Side-chain replacements in a minibinder against an anti-sigma factor kinase

The target was the anti-sigma regulatory factor (Ser/Thr protein kinase) of Planobispora siamensis.

Target sequence: MTDAHHTFPGLPAQVPAARTWATALLPTGHPRRDDLALIVGELAANAVLHTRSGEFAIQIHVTEAAVTVTVTDEGAAASSAPRGAEEEEFGRGLILVAALADDYQEHDGRNGRTVRVRLDRNGGVR

Starting binder, 76 residues: SSEELKREEKERVRDKAYDFLVSILKRIRKGEEIDVEEVRREFKELMEEAKRVGLSEELLEYLEYVFNYFMSLYKQ

Co-folded model of the target and the binder:
């Protein structure tokens, strides 16, 4: 079992770093590794759009049966400050996350918004 | 008003492309038979529309990556 945690600056350049960090937690042949990469990329990009403090955290818990990804940002609700057009363009990825995930939940937390995703080892095959 | 209409059209086409991709994934997961040539044609038309409304090349490349990934699941 693996339980890993990392805090990232809320910068667009950190999205690829988050994806690389997360996928390294699974062996190359893991059936959900590519789903994890896509999901972490989308969740990190979403967190970058929503954080006010400039940070987001990713926790990944790996068991034989499933991978659970939890992304927490420190900001709540959409910022009124202008965002770059490119960042707005990519902010729709949660629809893909929800479609790929075997469970998808959003919650308000004490320090911001939390998105939690579960990927069952055999969930993406059917 | 012209800038707002262009932005709204970009958002509609972007959302249409994401909805299409989600639809394809759901059909594959349900075990539905997919007419691969028809789906490729529909996606190509969407990407041509996305280019016409000015969605970025970076987004177009990403949407193509996602489409190809989902279609690869159809044969597994």
């Amino acid at each position: 079992m693996t339980d890993a945690h990392h805090t990232f600056p809320g910068l667009p350049a950190q999205v690829p770093a988050a994806r690389t960090w997360a996928t390294a937690l699974l062996p190359t042949g893991h059936p959900r590794r590519d789903d994890l990469a896509l999901i972490v990329g989308e969740l990190a990009a979403n967190a970058v759009l929503h954080t006010r403090s400039g940070e987001f955290a990713i926790q990944i818990h790996v068991t034989e049966a499933a991978v659970t990804v939890t992304v927490t940002d420190e900001g709540a609700a959409a910022s009124s400050a202008p965002r770059g057009a490119e960042e707005e363009e990519f902010g729709r990825g949660l629809i893909l996350v929800a479609a790929l995930a075997d469970d998808y939940q959003e919650h308000d937390g004490r320090n911001g918004r939390t998105v939690r995703v579960r990927l069952d080892r055999n969930g993406g095959v059917r | 008003s012209s800038e707002e209409l262009k932005r709204e059209e970009k958002e509609r086409v972007r959302d249409k492309a994401y909805d299409f991709l989600v639809s394809i994934l759901k059909r594959i997961r349900k075990g539905e038979e997919i007419d691969v040539e028809e789906v490729r044609r529909e996606f190509k038309e969407l990407m041509e529309e996305a280019k016409r409304v000015g969605l970025s090349e970076e987004l177009l490349e990403y949407l193509e990556y996602v489409f190809n990934y989902f279609m690869s699941l159809y044969k597994q």

All structures and binding outcomes below were predicted by computation, and none was measured.

The first round made the replacements R7H/V22R in the binder's first helix. R7 had no stable contact with the target, while V22 rested against the target's I95, L96 and A99. Compared with the starting sequence, predicted binding was far weaker. No reliable bound arrangement emerged. A long, charged arginine on a nonpolar patch was the likelier cause, although the two changes were not separated.

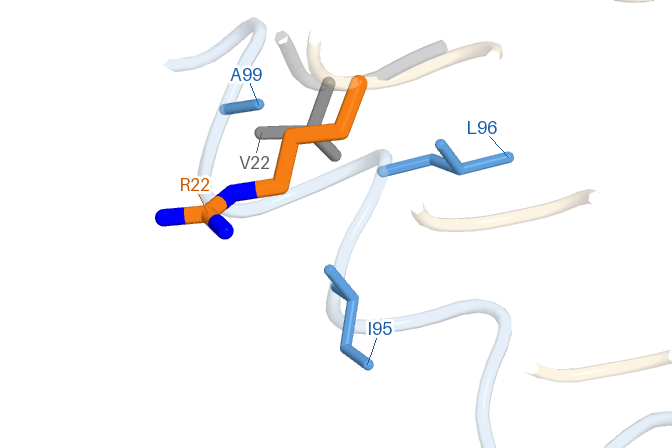
V22R beside target I95, L96 and A99, with the old side chain in gray, the new one in orange and the target's residues in blue. Each close-up shows one of several predicted models, with close polar atoms joined by dashes; a bond that most other predictions lack is treated as absent in the text.

Round two paired Y18R/K30I, also in the first helix. Y18 lay against the target's R92 and L96, and K30 made no lasting contact. Under these replacements, modelled binding was much worse. The binder again could not be placed with confidence. Exchanging an aromatic ring for a positive charge beside the target's R92 plausibly did the damage, but K30I could have contributed.

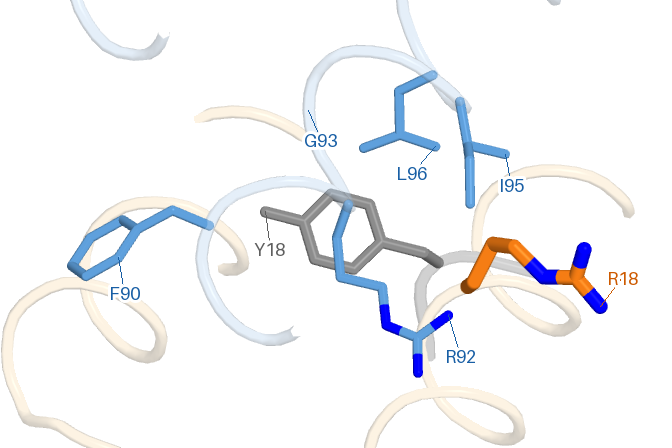
Y18R with target F90, R92, G93, I95 and L96.

Round three tried L25A, shortening a first-helix leucine that contacted the target's A99 and L100. Binding dropped sharply, according to the model. The alanine only grazed A99. New polar contacts elsewhere, including a salt bridge from binder R29 to target D102, did not compensate, which suggested that this site needed a sizeable nonpolar side chain.

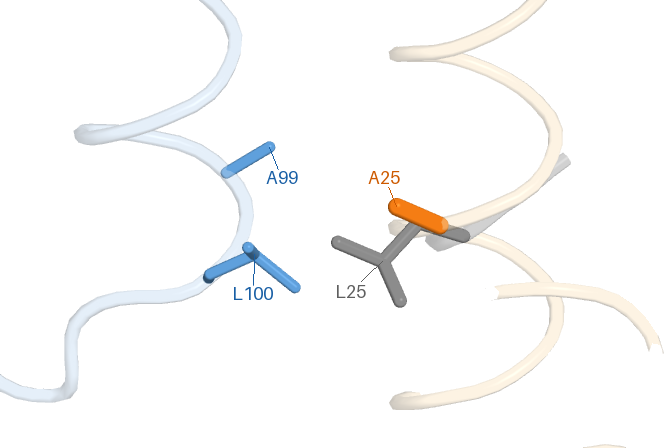
L25A with target A99 and L100.

Round four introduced R14T. This first-helix arginine hydrogen-bonded to the backbone of target E88 and leaned on E89 and R92, bringing its charge near the like charge of R92. With the replacement, the design was predicted to bind about as tightly as before. Threonine kept only the E89 contact, and binder Y62 lost touch with target F90. Relief from repulsion may have offset the lost contacts.

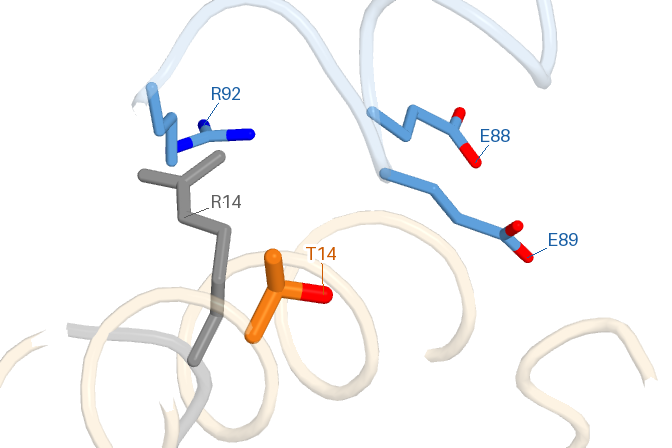
R14T with target E88, E89 and R92.

Round five combined R14K/Y62S. R14 sat by the target's E88, E89 and R92, while Y62, in the third helix, hydrogen-bonded to target E42 and lay against E42 and F90. The predicted interface was far poorer than that of the parent sequence, the best design so far. No dependable complex was obtained. Since position 14 had tolerated threonine, suspicion fell on the loss of the tyrosine, though lysine was never tested alone.

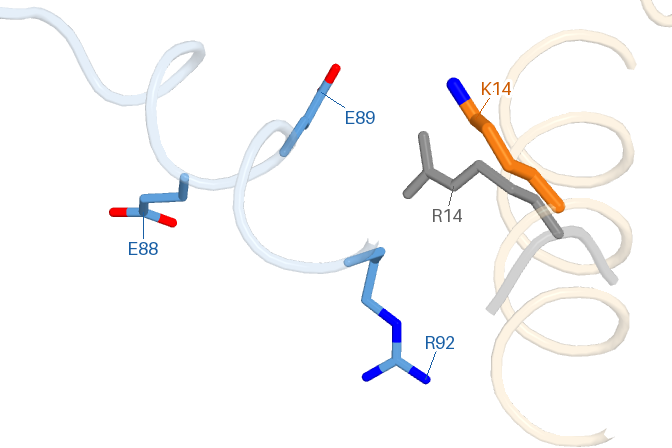
R14K with target E88, E89 and R92.

Round six made L55H in the loop before the third helix, where leucine touched the target's E89. Against the parent sequence, predicted binding was equivalent. Histidine formed a hydrogen bond to E89, while binder V22 lost its contact with target L96. A polar contact with this glutamate apparently served about as well as a nonpolar one.

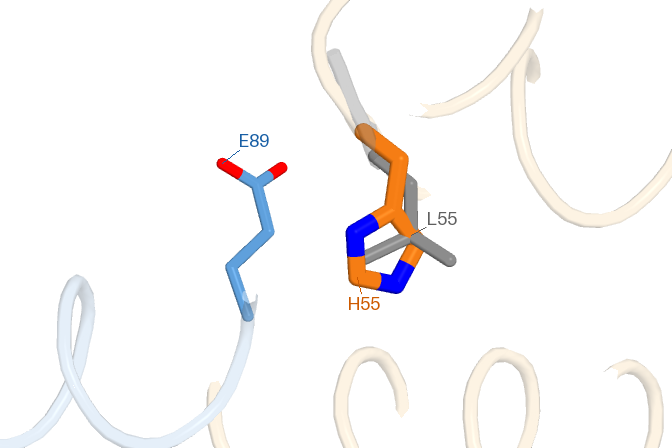
L55H with target E89.

Round seven made L59T in the third helix, where leucine lay against the target's E89 and F90. Under this replacement, computed binding was better, and the variant became the parent sequence. Threonine had no persistent target contact in this model. Elsewhere, binder D19 gained a salt bridge with target R92, R14 drew away from R92, and binder L55 lost its contact with E89. The benefit may have come from this readjustment, since the threonine's own contacts did not explain it.

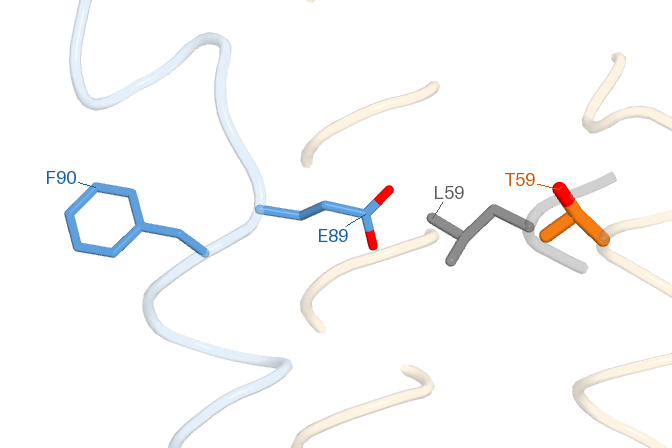
L59T with target E89 and F90.

Round eight tried R14H/I28P, both in the first helix. R14 now rested on the target's E89 and formed a salt bridge with it, and I28 had no regular target contact. Predicted binding fell. Histidine touched E89 and R92, the binder shifted on the target, and both the D19 salt bridge and a hydrogen bond from binder R29 to the backbone of target A99 disappeared. Proline lacks the backbone NH that a helix uses for hydrogen bonding, so it may have caused the shift, but the loss could not be assigned to either replacement.

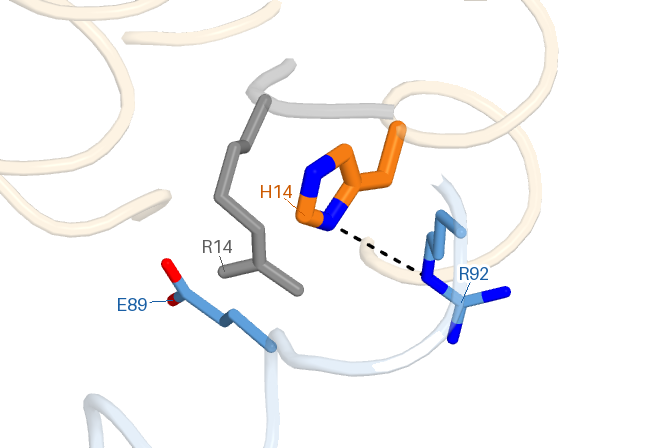
R14H with target E89 and R92.

Round nine introduced Y69R in the third helix. The tyrosine lay across the target's D34, D35 and L38 and hydrogen-bonded to D35. The design became a far weaker binder in the prediction. Its position on the target was left uncertain. Two nearby aspartates might have seemed to invite arginine, but the ring's fit against this helix probably mattered more than charge.

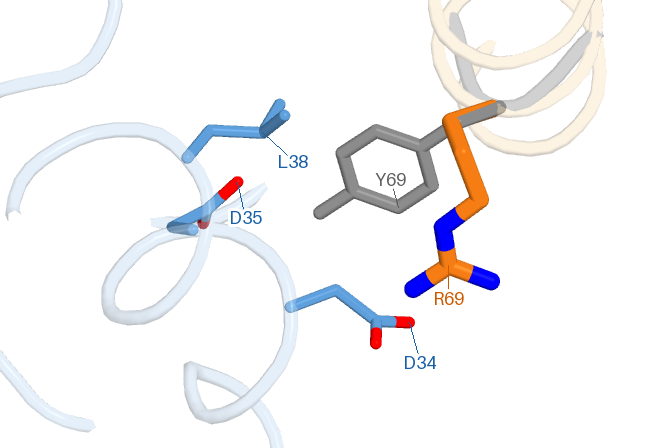
Y69R laid onto the parent's bound arrangement, with target D34, D35 and L38.

Round ten made R14L, replacing the arginine that lay against target E89 and paired with its charge. The modelled interface was better than the parent's, and L14 was carried forward along with T59. Leucine contacted both E89 and R92. Binder E11 took over from D19 as a salt-bridge partner of R92, and binder Y18 reached target G93. Long charged side chains have nonpolar stems, and leucine probably covered these without setting a positive charge beside R92.

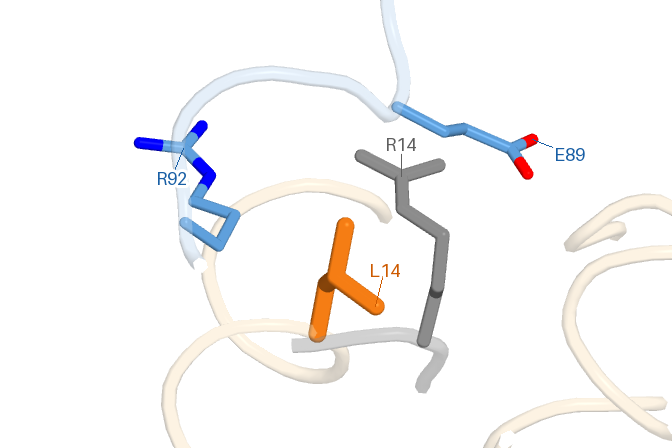
R14L with target E89 and R92.

Round eleven made L14G, removing the side chain that sat on the target's E89 and R92. Relative to the parent sequence, binding was predicted to be far weaker. Glycine scarcely reached R92, and binder E11 lost its hold on that residue. The missing bulk and glycine's tendency to loosen helices were both plausible causes.

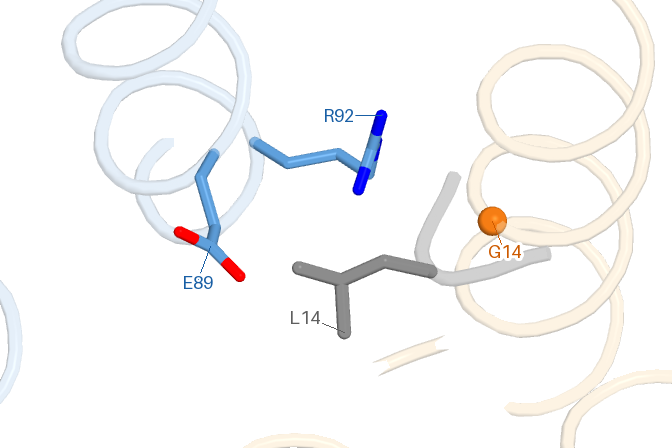
L14G with target E89 and R92.

Round twelve paired E11T/L25N in the first helix. E11 formed salt bridges with the target's R83 and R92, and L25 contacted A99 and L100. Under the pair, expected binding was much worse. Threonine offered a hydrogen bond to R92, asparagine only brushed A99 and L100, and binder R29 lost its hydrogen bonds to their backbones. The result echoed L25A, although the missing salt bridges may also have counted.

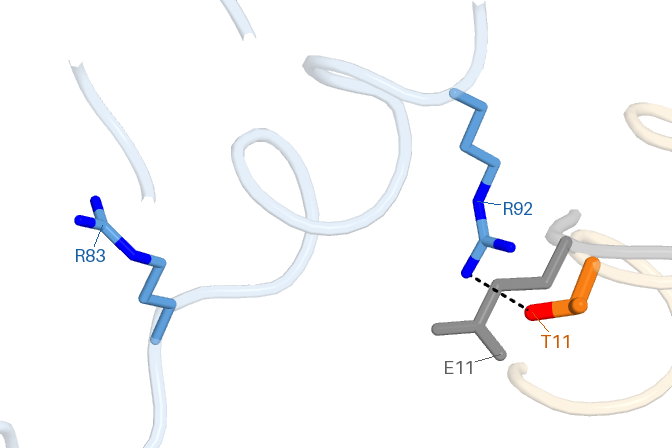
E11T with target R83 and R92.

Round thirteen tried T59E. In the current parent sequence, this threonine hydrogen-bonded to the target's E89. Binding declined in the model. The new glutamate put its negative charge near that of E89, and binder E11, Y18 and L55 each lost a contact. Repulsion was the likely reason, and of the three residues seen here, the small neutral threonine fared best.

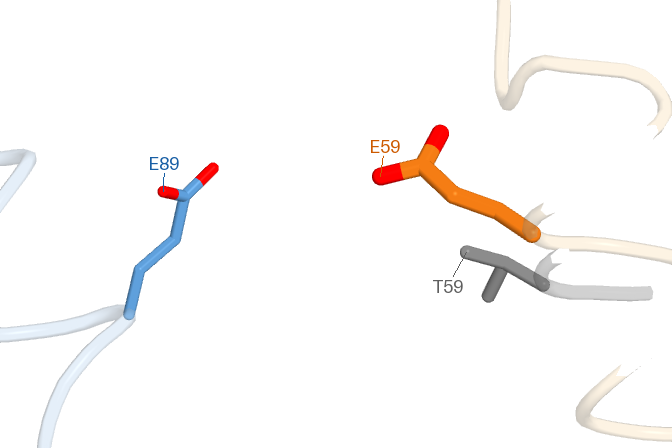
T59E with target E89.

Round fourteen introduced Y69R again, now with L14 present. The tyrosine touched the target's D34 and L38 and hydrogen-bonded to D35. The design once more became a much weaker predicted binder. This time the complex could be modelled, and arginine formed a salt bridge with D35 and a hydrogen bond to the backbone of target P31. However, it left L38 and approached the positive target R32, while binder F70 lost target L100. The new polar bonds apparently could not repay the lost nonpolar contact and added repulsion.

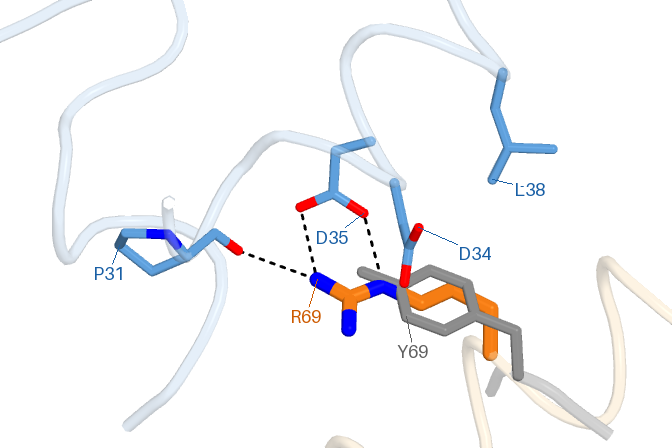
Y69R with target P31, D34, D35 and L38.

Round fifteen made L55V, shortening the loop residue that rested on target E89. The computed interface was poorer than the parent's. Valine hardly reached E89, and although binder K10 gained a salt bridge there, E11 lost its bridge to target R92. Because histidine had been tolerated earlier, reach seemed more important at position 55 than nonpolar character.

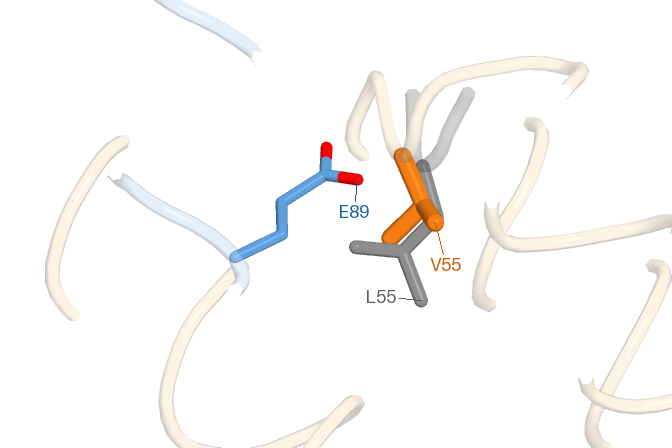
L55V with target E89.

Round sixteen made E11D, at the glutamate that bridged the target's R83 and R92. Compared with the parent sequence, predicted binding was about equal, and E11 was retained. Aspartate still lay against R92 and paired with its charge, but no longer bridged to R83. That second salt bridge therefore seemed dispensable.

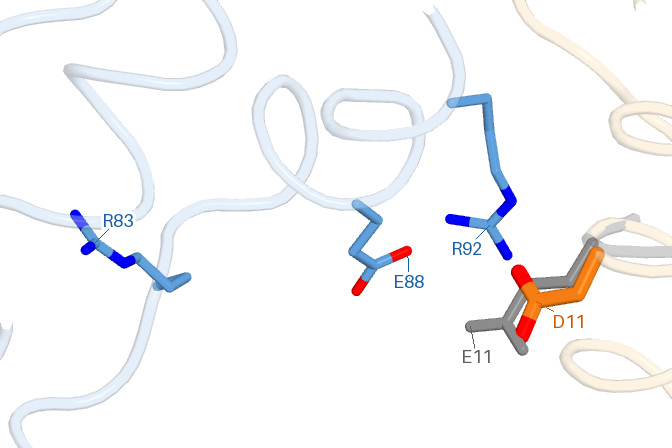
E11D with target R83, E88 and R92.

Round seventeen made Y69Q, exchanging the tyrosine that contacted the target's D34, D35 and L38. Under this replacement, modelled binding was worse. Glutamine made only glancing contact with D34, and binder F70 moved onto L38 without making up the difference. Since a neutral substitute also lost ground, charge alone was unlikely to explain the preference for tyrosine.

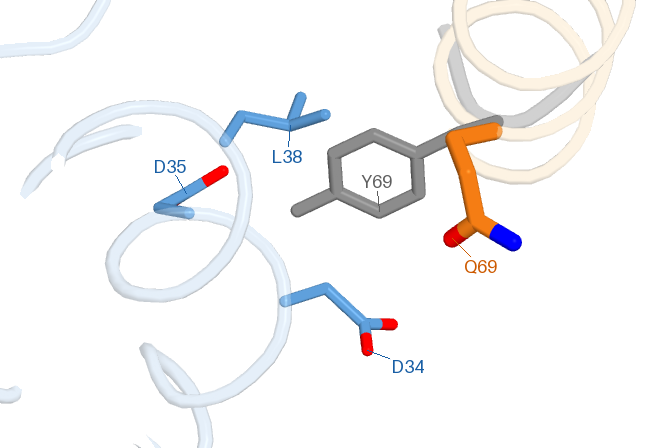
Y69Q with target D34, D35 and L38.

Round eighteen tried D19Y/E61D. D19, in the first helix, just skimmed the target's I95, and E61, in the third, had no consistent target contact. Predicted binding rose, and both replacements were kept. Y19 also only skimmed I95, and D61 made no stable contact. Elsewhere, binder V66 gained contact with target L38, while R29 lost a hydrogen bond to the backbone of target L100. These contacts did not clearly explain the gain, and neither replacement could be credited alone.

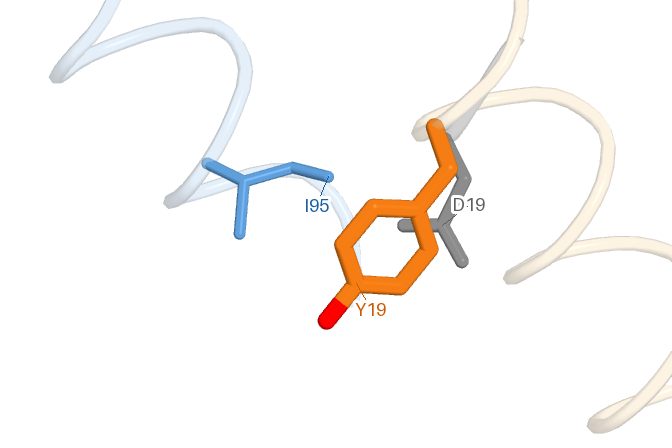
D19Y with target I95.

The best design carried R14L/D19Y/L59T/E61D. It was predicted to bind far better than the starting sequence, with a confidently modelled interface.

Final binder: SSEELKREEKERVLDKAYYFLVSILKRIRKGEEIDVEEVRREFKELMEEAKRVGLSEETLDYLEYVFNYFMSLYKQ

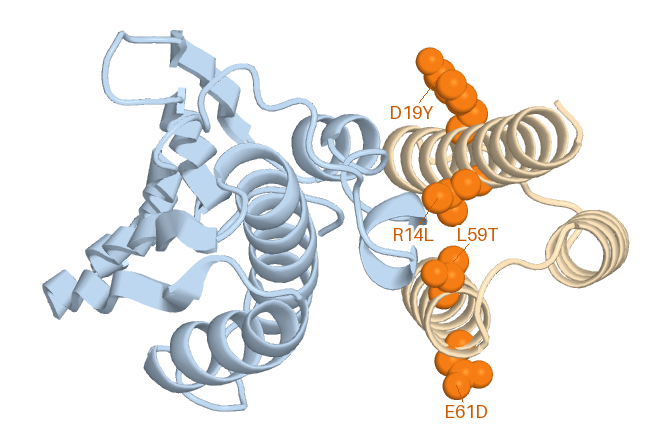
The whole final complex, with the target in pale blue, the binder in pale orange and the side chains that differ from the start as orange spheres.

Overall, the predictions favored nonpolar coverage of the target's I95, L96, A99 and L100, supplied by binder Y18, V22, L25 and F70. Along the target helix bearing D34, D35, L38 and E42, they favored tyrosines that could both lie against the surface and form hydrogen bonds, with Y69 reaching D35, and Y18 and Y62 reaching E42. The evidence was direct for L25 and Y69, whereas Y18, V22 and Y62 were changed only in pairs and F70 was never changed.

Around the target's E89 and R92, the predictions favored leucine at binder position 14, a small neutral hydrogen-bonding residue at 59 and a side chain long enough to reach E89 at 55, and they accepted either acidic residue at 11. They disfavored glycine at 14, negative charge at 59, shortening at 25 or 55 and loss of the ring at 69, even in exchange for a salt bridge. Less certainly, they also argued against arginine at 18 or 22 and proline within the first helix.